# Designing a nanobody against a GFA family protein

How does a binder cover a patch of greasy side chains while also satisfying the acidic groups and exposed backbone around it? That is the problem posed by this site on a GFA family protein from Pseudomonadota, where leucine, isoleucine and valine on β-strands lie beside glutamate and aspartate.

Target sequence: MRIAQCRCGAVSVQCAKEPVGVSVCHCLACQQRTGSVLAAQARFEEGSILISGQTNSYIRAADSGARVLYLFCPRCADTIAYVNEREPDLVAIPLGAFADPHFPAPTVSSYEHRAHSWVLVAGLGETIAPEGLKDDVAGT

Starting nanobody (VHH): EVQLVESGGGLVQAGGSLRLSCAASGSLDNINRMGWYRQAPGKQRVVVASINPFGNTDYSNSVKGRFTISRDNAKNTVYLQMNSLKPEDTAVYYCWLYDFAQNNYWGQGTQVTVSS

Predicted complex (target, then binder):
């Protein structure tokens, strides 16, 4: 059982299973969205998570035509979950929402050609070259 | 709390049309899928159609091409346009809502009767 929360605690996510994937994305859209130098997220089967508390939502269209639903806390503005239209059975949770430095490390990295040169992600065994928008959740 | 209010059922001759509506109210920000199930006399409740937050639809094979589900996110309302109705479509139709907390909400049902 893993638990993620927004900073104010009004919205939480219980994760009954291990993530099906953990990834980072360096694309500029993810940098703008997070206000940071990358996005890091864990993907879970939708049926294995339980979101508690009221969220607001926002849908953003990607250049590919795929859309991403963002669920965020209306009180503290933290994004708690997002769903890619092309992967509707998966829910992505921002890695930082677990507040756990022992959370499983990313095994996938996308859009590395957009990374800041001083940002290194240790321990990655595999990288994914961008072939269009294969990781729309991370690349949006 | 979430409340579902259904309307639009009734009696119609085979080949006719009906439009069902379901308005959802309450705390609605965690909504995932909405849809319609039906239960014929002596049968189990089965899915008819569903629609996700993006507007992508899924239909049972028995209604494909005849029924159209749609959703108005601003009004939190789901619709079922039922065309080319058959006596086999006679059932109680239930509005259904599924949220991201794994809760299922059901309306009270509206009777649809298709006479031959």
């Amino acid at each position: 059982m893993r638990i993620a929360q927004c900073r104010c605690g009004a919205v939480s996510v219980q994760c009954a299973k291990e993530p099906v994937g953990v990834s980072v994305c360096h694309c500029l859209a993810c940098q703008q969205r997070t206000g940071s130098v990358l996005a890091a997220q864990a993907r879970f089967e939708e049926g294995s998570i339980l979101i508690s508390g009221q969220t607001n939502s926002y849908i953003r269209a990607a250049d590919s035509g795929a859309r991403v639903l963002y669920l965020f806390c209306p009180r503290c503005a933290d994004t708690i979950a997002y769903v890619n239209e092309r992967e509707p059975d998966l829910v992505a949770i921002p890695l930082g929402a677990f507040a756990d430095p022992h959370f499983p490390a990313p095994t996938v990295s996308s859009y590395e050609h957009r990374a800041h040169s001083w940002v290194l992600v240790a321990g990655l065994g595999e990288t994914i070259a961008p072939e269009g928008l294969k990781d729309d959740v991370a690349g949006t | 709390e979430v409340q579902l209010v259904e309307s639009g059922g009734g009696l119609v001759q085979a080949g006719g049309s009906l439009r069902l509506s379901c308005a959802a109210s309450g705390s609605l920000d965690n909504i995932n899928r909405m849809g319609w199930y039906r239960q014929a006399p002596g049968k189990q409740r089965v899915v008819v159609a569903s629609i996700n937050p993006f507007g992508n639809t899924d239909y049972s094979n028995s209604v494909k091409g005849r029924f159209t589900i749609s959703r108005d996110n601003a009004k939190n309302t789901v619709y079922l346009q039922m065309n080319s109705l058959k006596p086999e479509d006679t059932a109680v139709y239930y509005c259904w809502l599924y949220d991201f907390a794994q809760n299922n909400y059901w309306g009270q049902g509206t009777q649809v009767t298709v006479s031959s």

Every structure and outcome here comes from computation, with nothing measured in the lab. Each round makes substitutions in the current lead, the best binder so far. Residues are numbered sequentially along each chain, not by an antibody scheme.

## CDR2 and the neighbouring loops

Problem: Does F54→W damage the interface?

Solution: Yes, binding likely suffers greatly. The binder's F54, in CDR2, rests against target I59, R67, V68, L69, V83 and E85, and its backbone hydrogen-bonds to R67. With tryptophan, the binder cannot be placed reliably, perhaps because the larger ring does not fit.

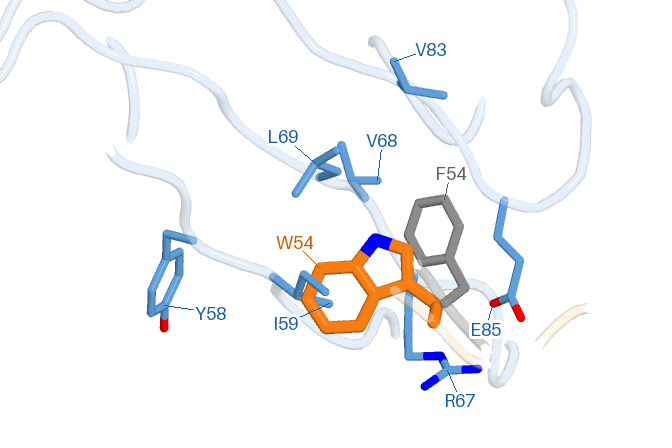
F54→W overlaid on the earlier pose near target R67, L69 and V83, with the old side chain gray, the new one orange and target residues blue. These views use one predicted model apiece and draw its polar contacts as dashes; the text goes by what most predictions agree on, which may be fewer bonds.

Problem: Does S27→H/D29→L/Y98→S give the target a stronger partner?

Solution: No, a weaker one is predicted, with an uncertain pose. In the binder's CDR1, S27 has no stable contact and D29 only grazes target Q54 and T55. Its Y98, in CDR3, hydrogen-bonds to and leans on target E46. Losing that ring may matter, but the substitutions cannot be separated.

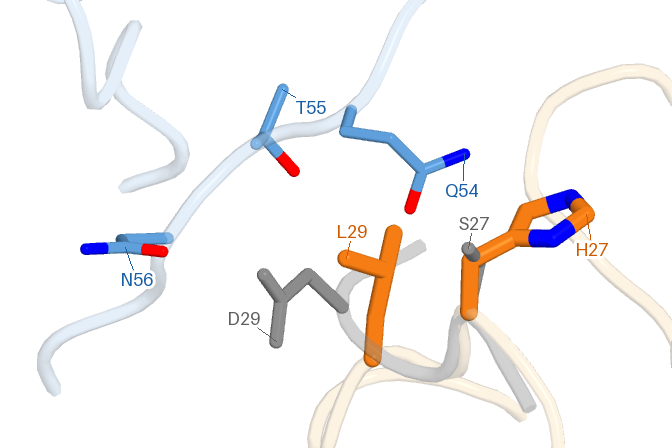
S27→H/D29→L overlaid on the earlier pose near target Q54, T55 and N56.

Problem: What does N56→K do to the bound state?

Solution: It is predicted to be destabilised. The binder's N56, in CDR2, hydrogen-bonds to target E85, so lysine might seem a natural partner. Yet no dependable pose emerges, suggesting that an opposite charge nearby is not enough.

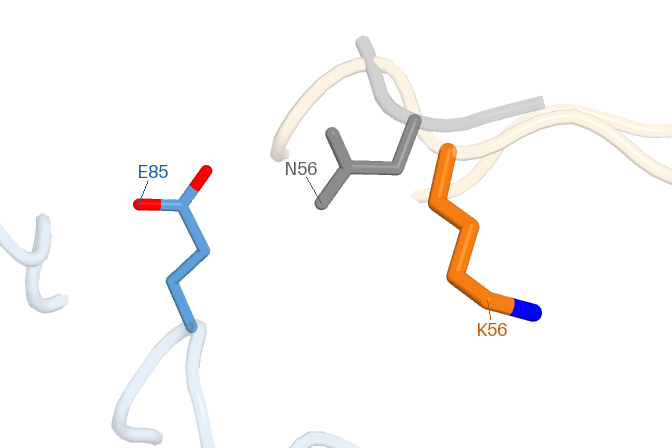
N56→K beside target E85.

Problem: In which direction does N56→Q push binding?

Solution: Upward, by prediction, and this design becomes the current lead. Glutamine keeps the amide, adds a carbon and hydrogen-bonds to the backbone of target E85. The extra reach may suit this spot, even though the binder's F54 loses touch with target I59.

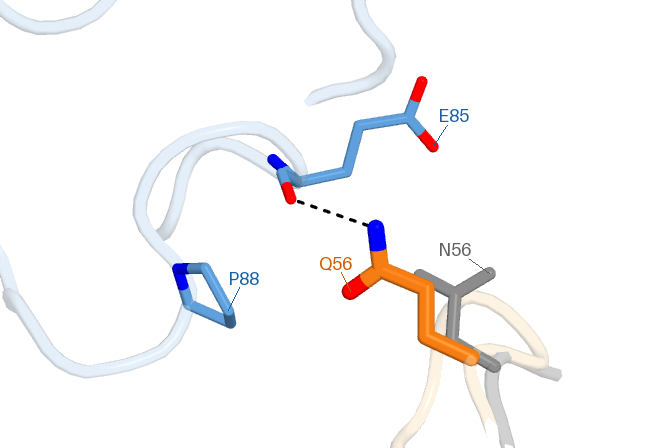
N56→Q beside target E85 and P88.

## CDR1 and CDR3 around the target's I51 strand

Problem: Following N30→Y, how does the binder compare with the current lead?

Solution: It is predicted to bind worse. The binder's N30, in CDR1, hydrogen-bonds to target T55 and the G53 backbone. Tyrosine keeps the G53 bond and lies against target I51, S52 and G53, but gives up T55. The binder's F100 also loses its packing and backbone bond with target I51, so in this setting the ring may compete with CDR3.

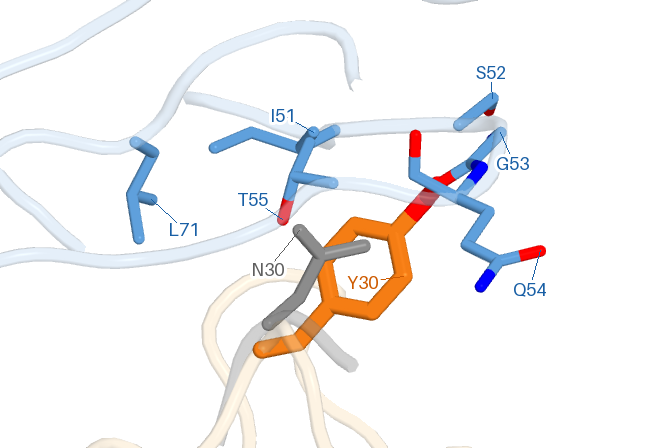
N30→Y near target I51, S52, G53 and T55.

Problem: Does P53→L/Q56→T/Q102→N harm the interface?

Solution: Yes, binding likely suffers badly, and the pose becomes unreliable. In the current lead, P53 sits on target L69, Q56 bonds to the target's E85 backbone, and Q102, in CDR3, bonds to target E46 and the I49 backbone. Shorter polar side chains may fall short of these partners, though removing proline could also unsettle CDR2.

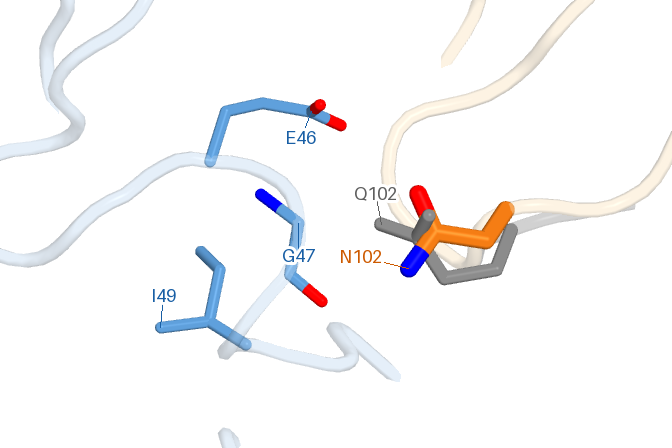
Q102→N overlaid on the earlier pose near target E46, G47 and I49.

Problem: Does A101→M make a stronger partner for the target?

Solution: No, the model expects a weaker one. The binder's A101, in CDR3, just brushes target L50 and I51. Methionine settles against I51, so the contacts do not explain the decline.

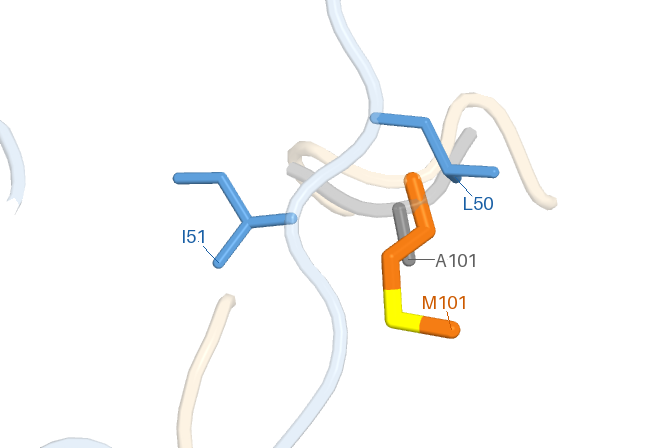
A101→M beside target L50 and I51.

Problem: How does F100→H affect the bound state?

Solution: It is strongly destabilised in the prediction, with no trustworthy pose. The binder's F100 pairs backbone to backbone with target I51, and its ring nestles among target E46, I51, L69, L71 and V83. Histidine is smaller and more polar, probably a poor match for this largely oily surface.

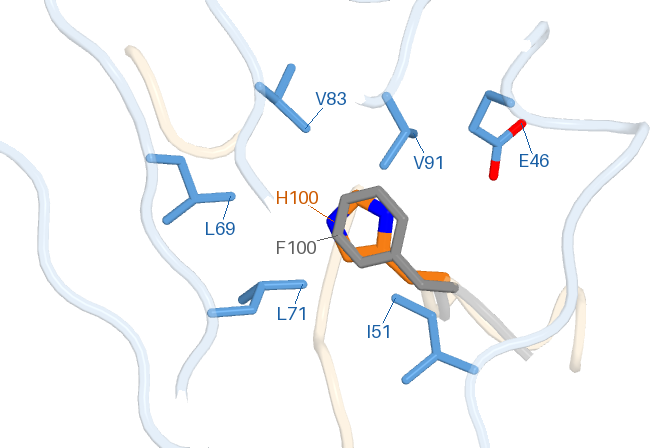
F100→H among target E46, I51, L69, L71, V83 and V91.

## The rim of the interface

Problem: Which way does N52→T move binding?

Solution: Downward, as computed. The binder's N52, in CDR2, makes glancing contact with target P88, and threonine makes no lasting contact. A salt bridge appears between binder R33 and target D89, yet the design still falls behind. Asparagine may help shape the loop, though the contacts cannot show this.

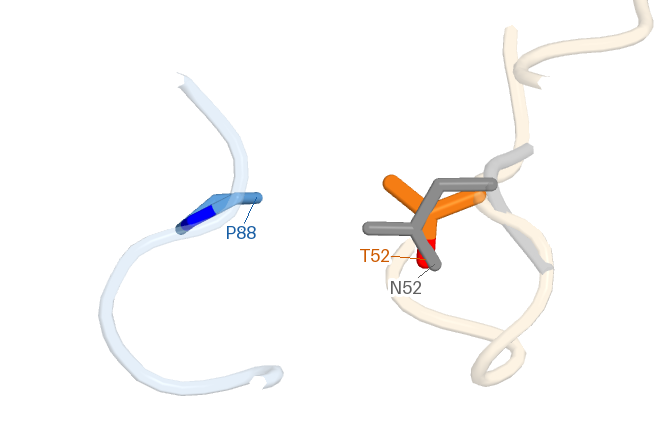
N52→T near target P88.

Problem: After D29→K, how does the binder compare with the current lead?

Solution: It is expected to bind comparably, so the substitution is not kept. The binder's D29 now rests on target Q54 and T55. Lysine retains only Q54, while binder A101 gains packing on target L50. The sign of the charge seems to matter little here.

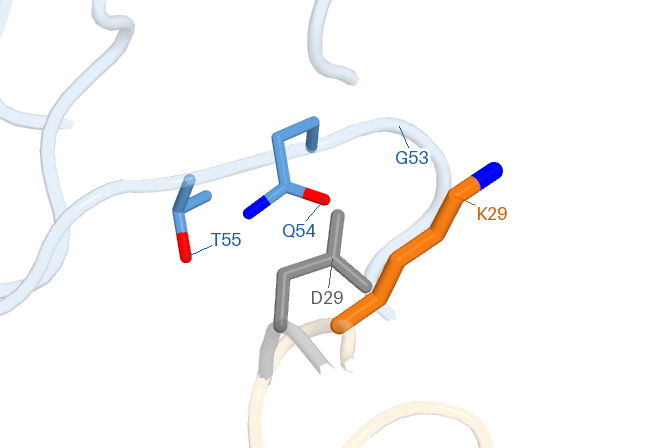
D29→K near target G53, Q54 and T55.

Problem: Does D29→S damage the interface?

Solution: No, it likely benefits binding, and this becomes the current lead. Like lysine, serine touches target Q54 and lets go of T55, so contacts do not account for the gain. A small neutral side chain may simply sit more easily at this edge than either charged one.

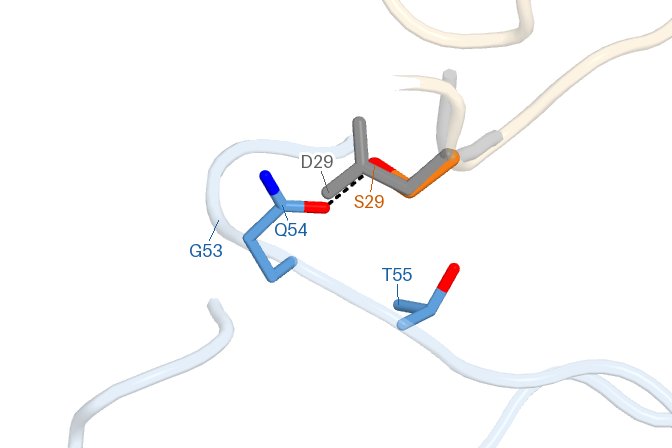
D29→S near target G53, Q54 and T55.

Problem: Does L28→F/N30→Y/A101→M give the target a stronger partner?

Solution: No, a far weaker one is predicted, and its placement is uncertain. In the current lead, L28 skims target Q54, N30 engages target I51, G53 and T55, and A101 brushes target L50 and I51. Enlarging all of them may crowd this stretch, but no single substitution can be blamed.

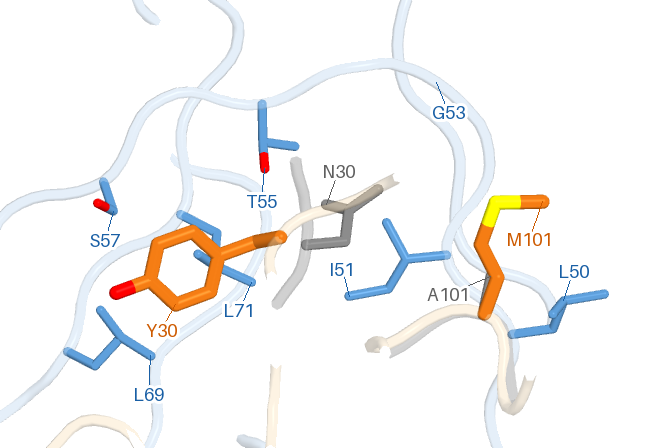
N30→Y/A101→M near target L50, I51, G53, T55 and L71.

Problem: With the binder's S29 in place, what does A101→M alone do to the bound state?

Solution: The modelled complex is destabilised. Methionine only grazes target L50, I51 and G53. Binder Q102 gains packing on target L50, but binder N32 loses its hydrogen bond to target E46, and F100 leaves target V91. In both backgrounds, extra bulk here seems to cost more than it offers.

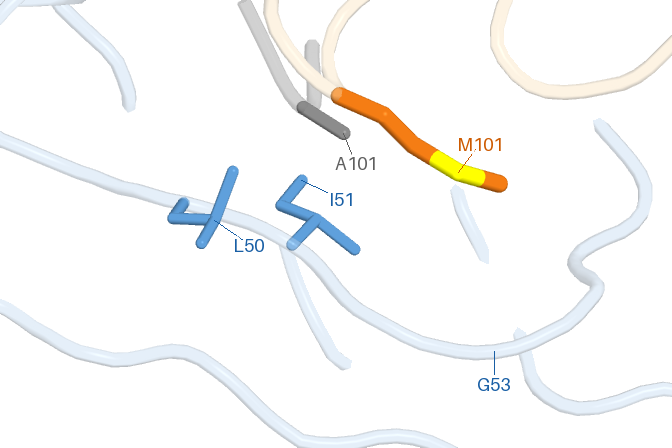
A101→M near target L50, I51 and G53.

## The hydrophobic patch and its acidic border

Problem: In which direction does N30→Y/N32→Y/Y98→R push binding?

Solution: Upward in the prediction, and all three pass into the current lead. The binder's Y30 leaves target I51, G53 and T55 to lie on S57, L69 and L71. Its Y32, in CDR1, trades asparagine's hydrogen bond with target E46 for packing on E46, L69 and V83, plus a bond to the P88 backbone. Binder R98 scarcely reaches target E46, which Y98 used to hold, while binder R33 now forms salt bridges with target E46 and D89.

The binder's P53 and F100 come off target L69, and its S29 comes off target Q54. Unlike with N30→Y alone, F100 keeps its hold on target I51. The tyrosines appear to take over part of the patch, but the credit belongs to the combination.

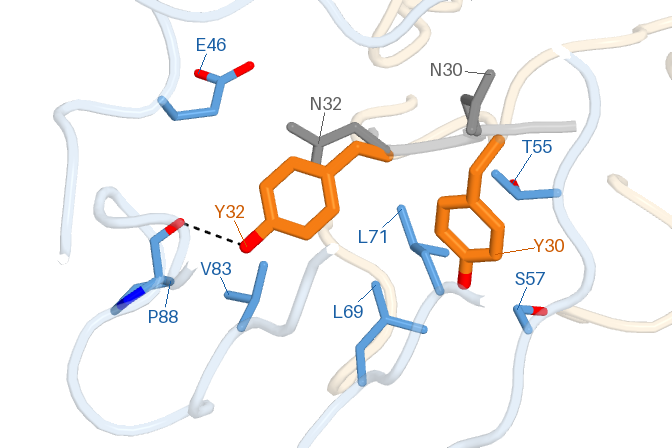
N30→Y/N32→Y near target E46, S57, L69, L71, V83 and P88.

Problem: Following Y32→D/F54→Y/F100→M, how does the binder compare with the current lead?

Solution: It is predicted to bind far worse and has no well-defined pose. Aspartate replaces a ring with a negative charge near target E46. Tyrosine adds a hydroxyl where binder F54 meets target L69 and V83, and methionine replaces the ring lying on target I51, L71 and V91. Any of these could be responsible.

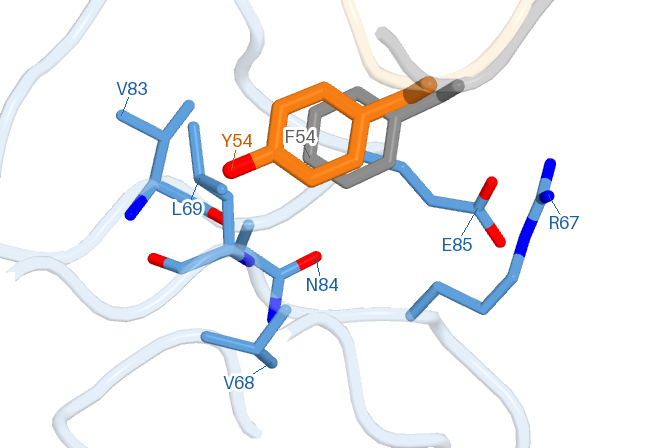
F54→Y overlaid on the earlier pose near target R67, L69, V83 and E85.

Problem: Does S29→K/R33→K/F54→M damage the interface?

Solution: Yes, binding likely suffers severely, and the model cannot settle on a pose. The binder's S29 now only brushes target I51. At binder position 33, lysine keeps the charge but lacks arginine's broad guanidinium group for spanning target E46 and D89. At 54, methionine is greasy but has no flat ring. Their separate effects are unknown.

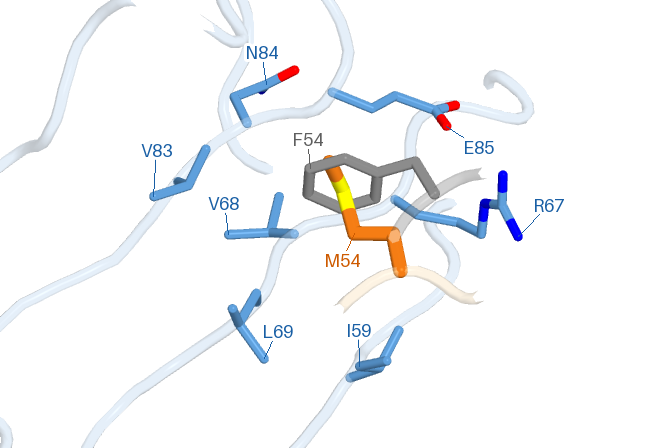
F54→M near target R67, V68, L69, V83 and E85.

Problem: Does F54→Q give the target a stronger partner?

Solution: No, a much weaker one is expected, with an unreliable pose. The binder's F54 fits between target R67, V68 and L69 on one side and V83, N84 and E85 on the other. A flexible amide probably cannot replace that nonpolar ring. Together with the tryptophan result, this suggests that both size and chemistry matter.

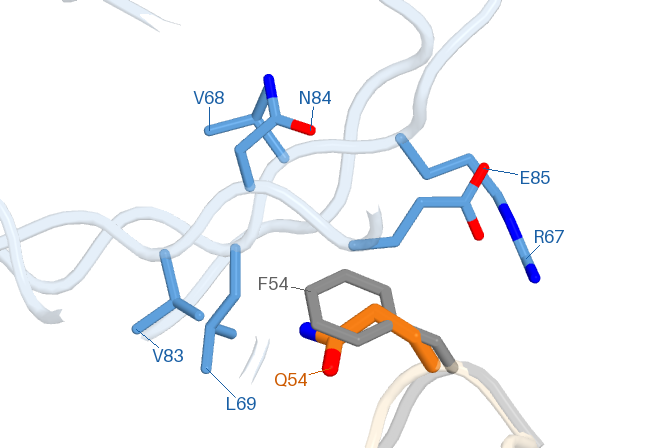
F54→Q overlaid on the earlier pose near target R67, L69, V83 and E85.

## What this target wants

The best design overall carries D29→S/N30→Y/N32→Y/N56→Q/Y98→R. It is predicted to bind far better than the starting nanobody, with a confidently modelled interface.

Final sequence: EVQLVESGGGLVQAGGSLRLSCAASGSLSYIYRMGWYRQAPGKQRVVVASINPFGQTDYSNSVKGRFTISRDNAKNTVYLQMNSLKPEDTAVYYCWLRDFAQNNYWGQGTQVTVSS

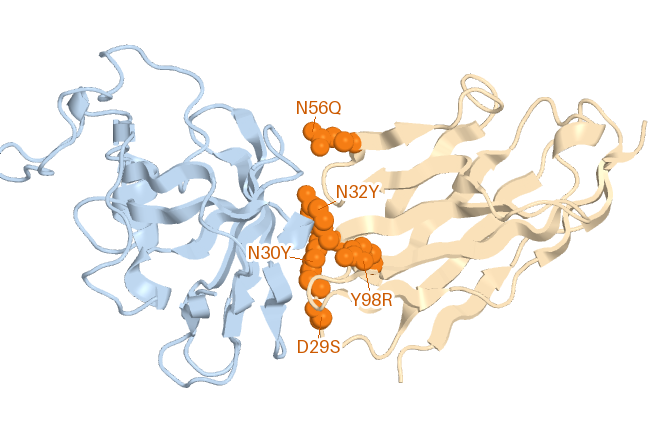
The whole final complex, with the target pale blue, the binder pale orange and side chains that differ from the start as orange spheres.

The predictions favor aromatic cover over the target's hydrophobic strands. Keep binder F54 on target L69 and V83, with its backbone bond to R67, and binder F100 on target I51, L71 and V91, with its backbone paired to I51. Tyrosines at binder positions 30 and 32 extend that cover when introduced together with R98.

Around the patch, the predictions favor binder R33 bridging target E46 and D89, and binder Q56 and Q102 reaching the target backbone at E85 and I49, respectively. At the rim, they favor a small neutral serine at binder position 29, alanine over methionine at 101, and asparagine over threonine at 52.

They argue against a larger or polar replacement for the binder's F54, histidine at 100, lysine at 56, and tyrosine at 30 introduced alone.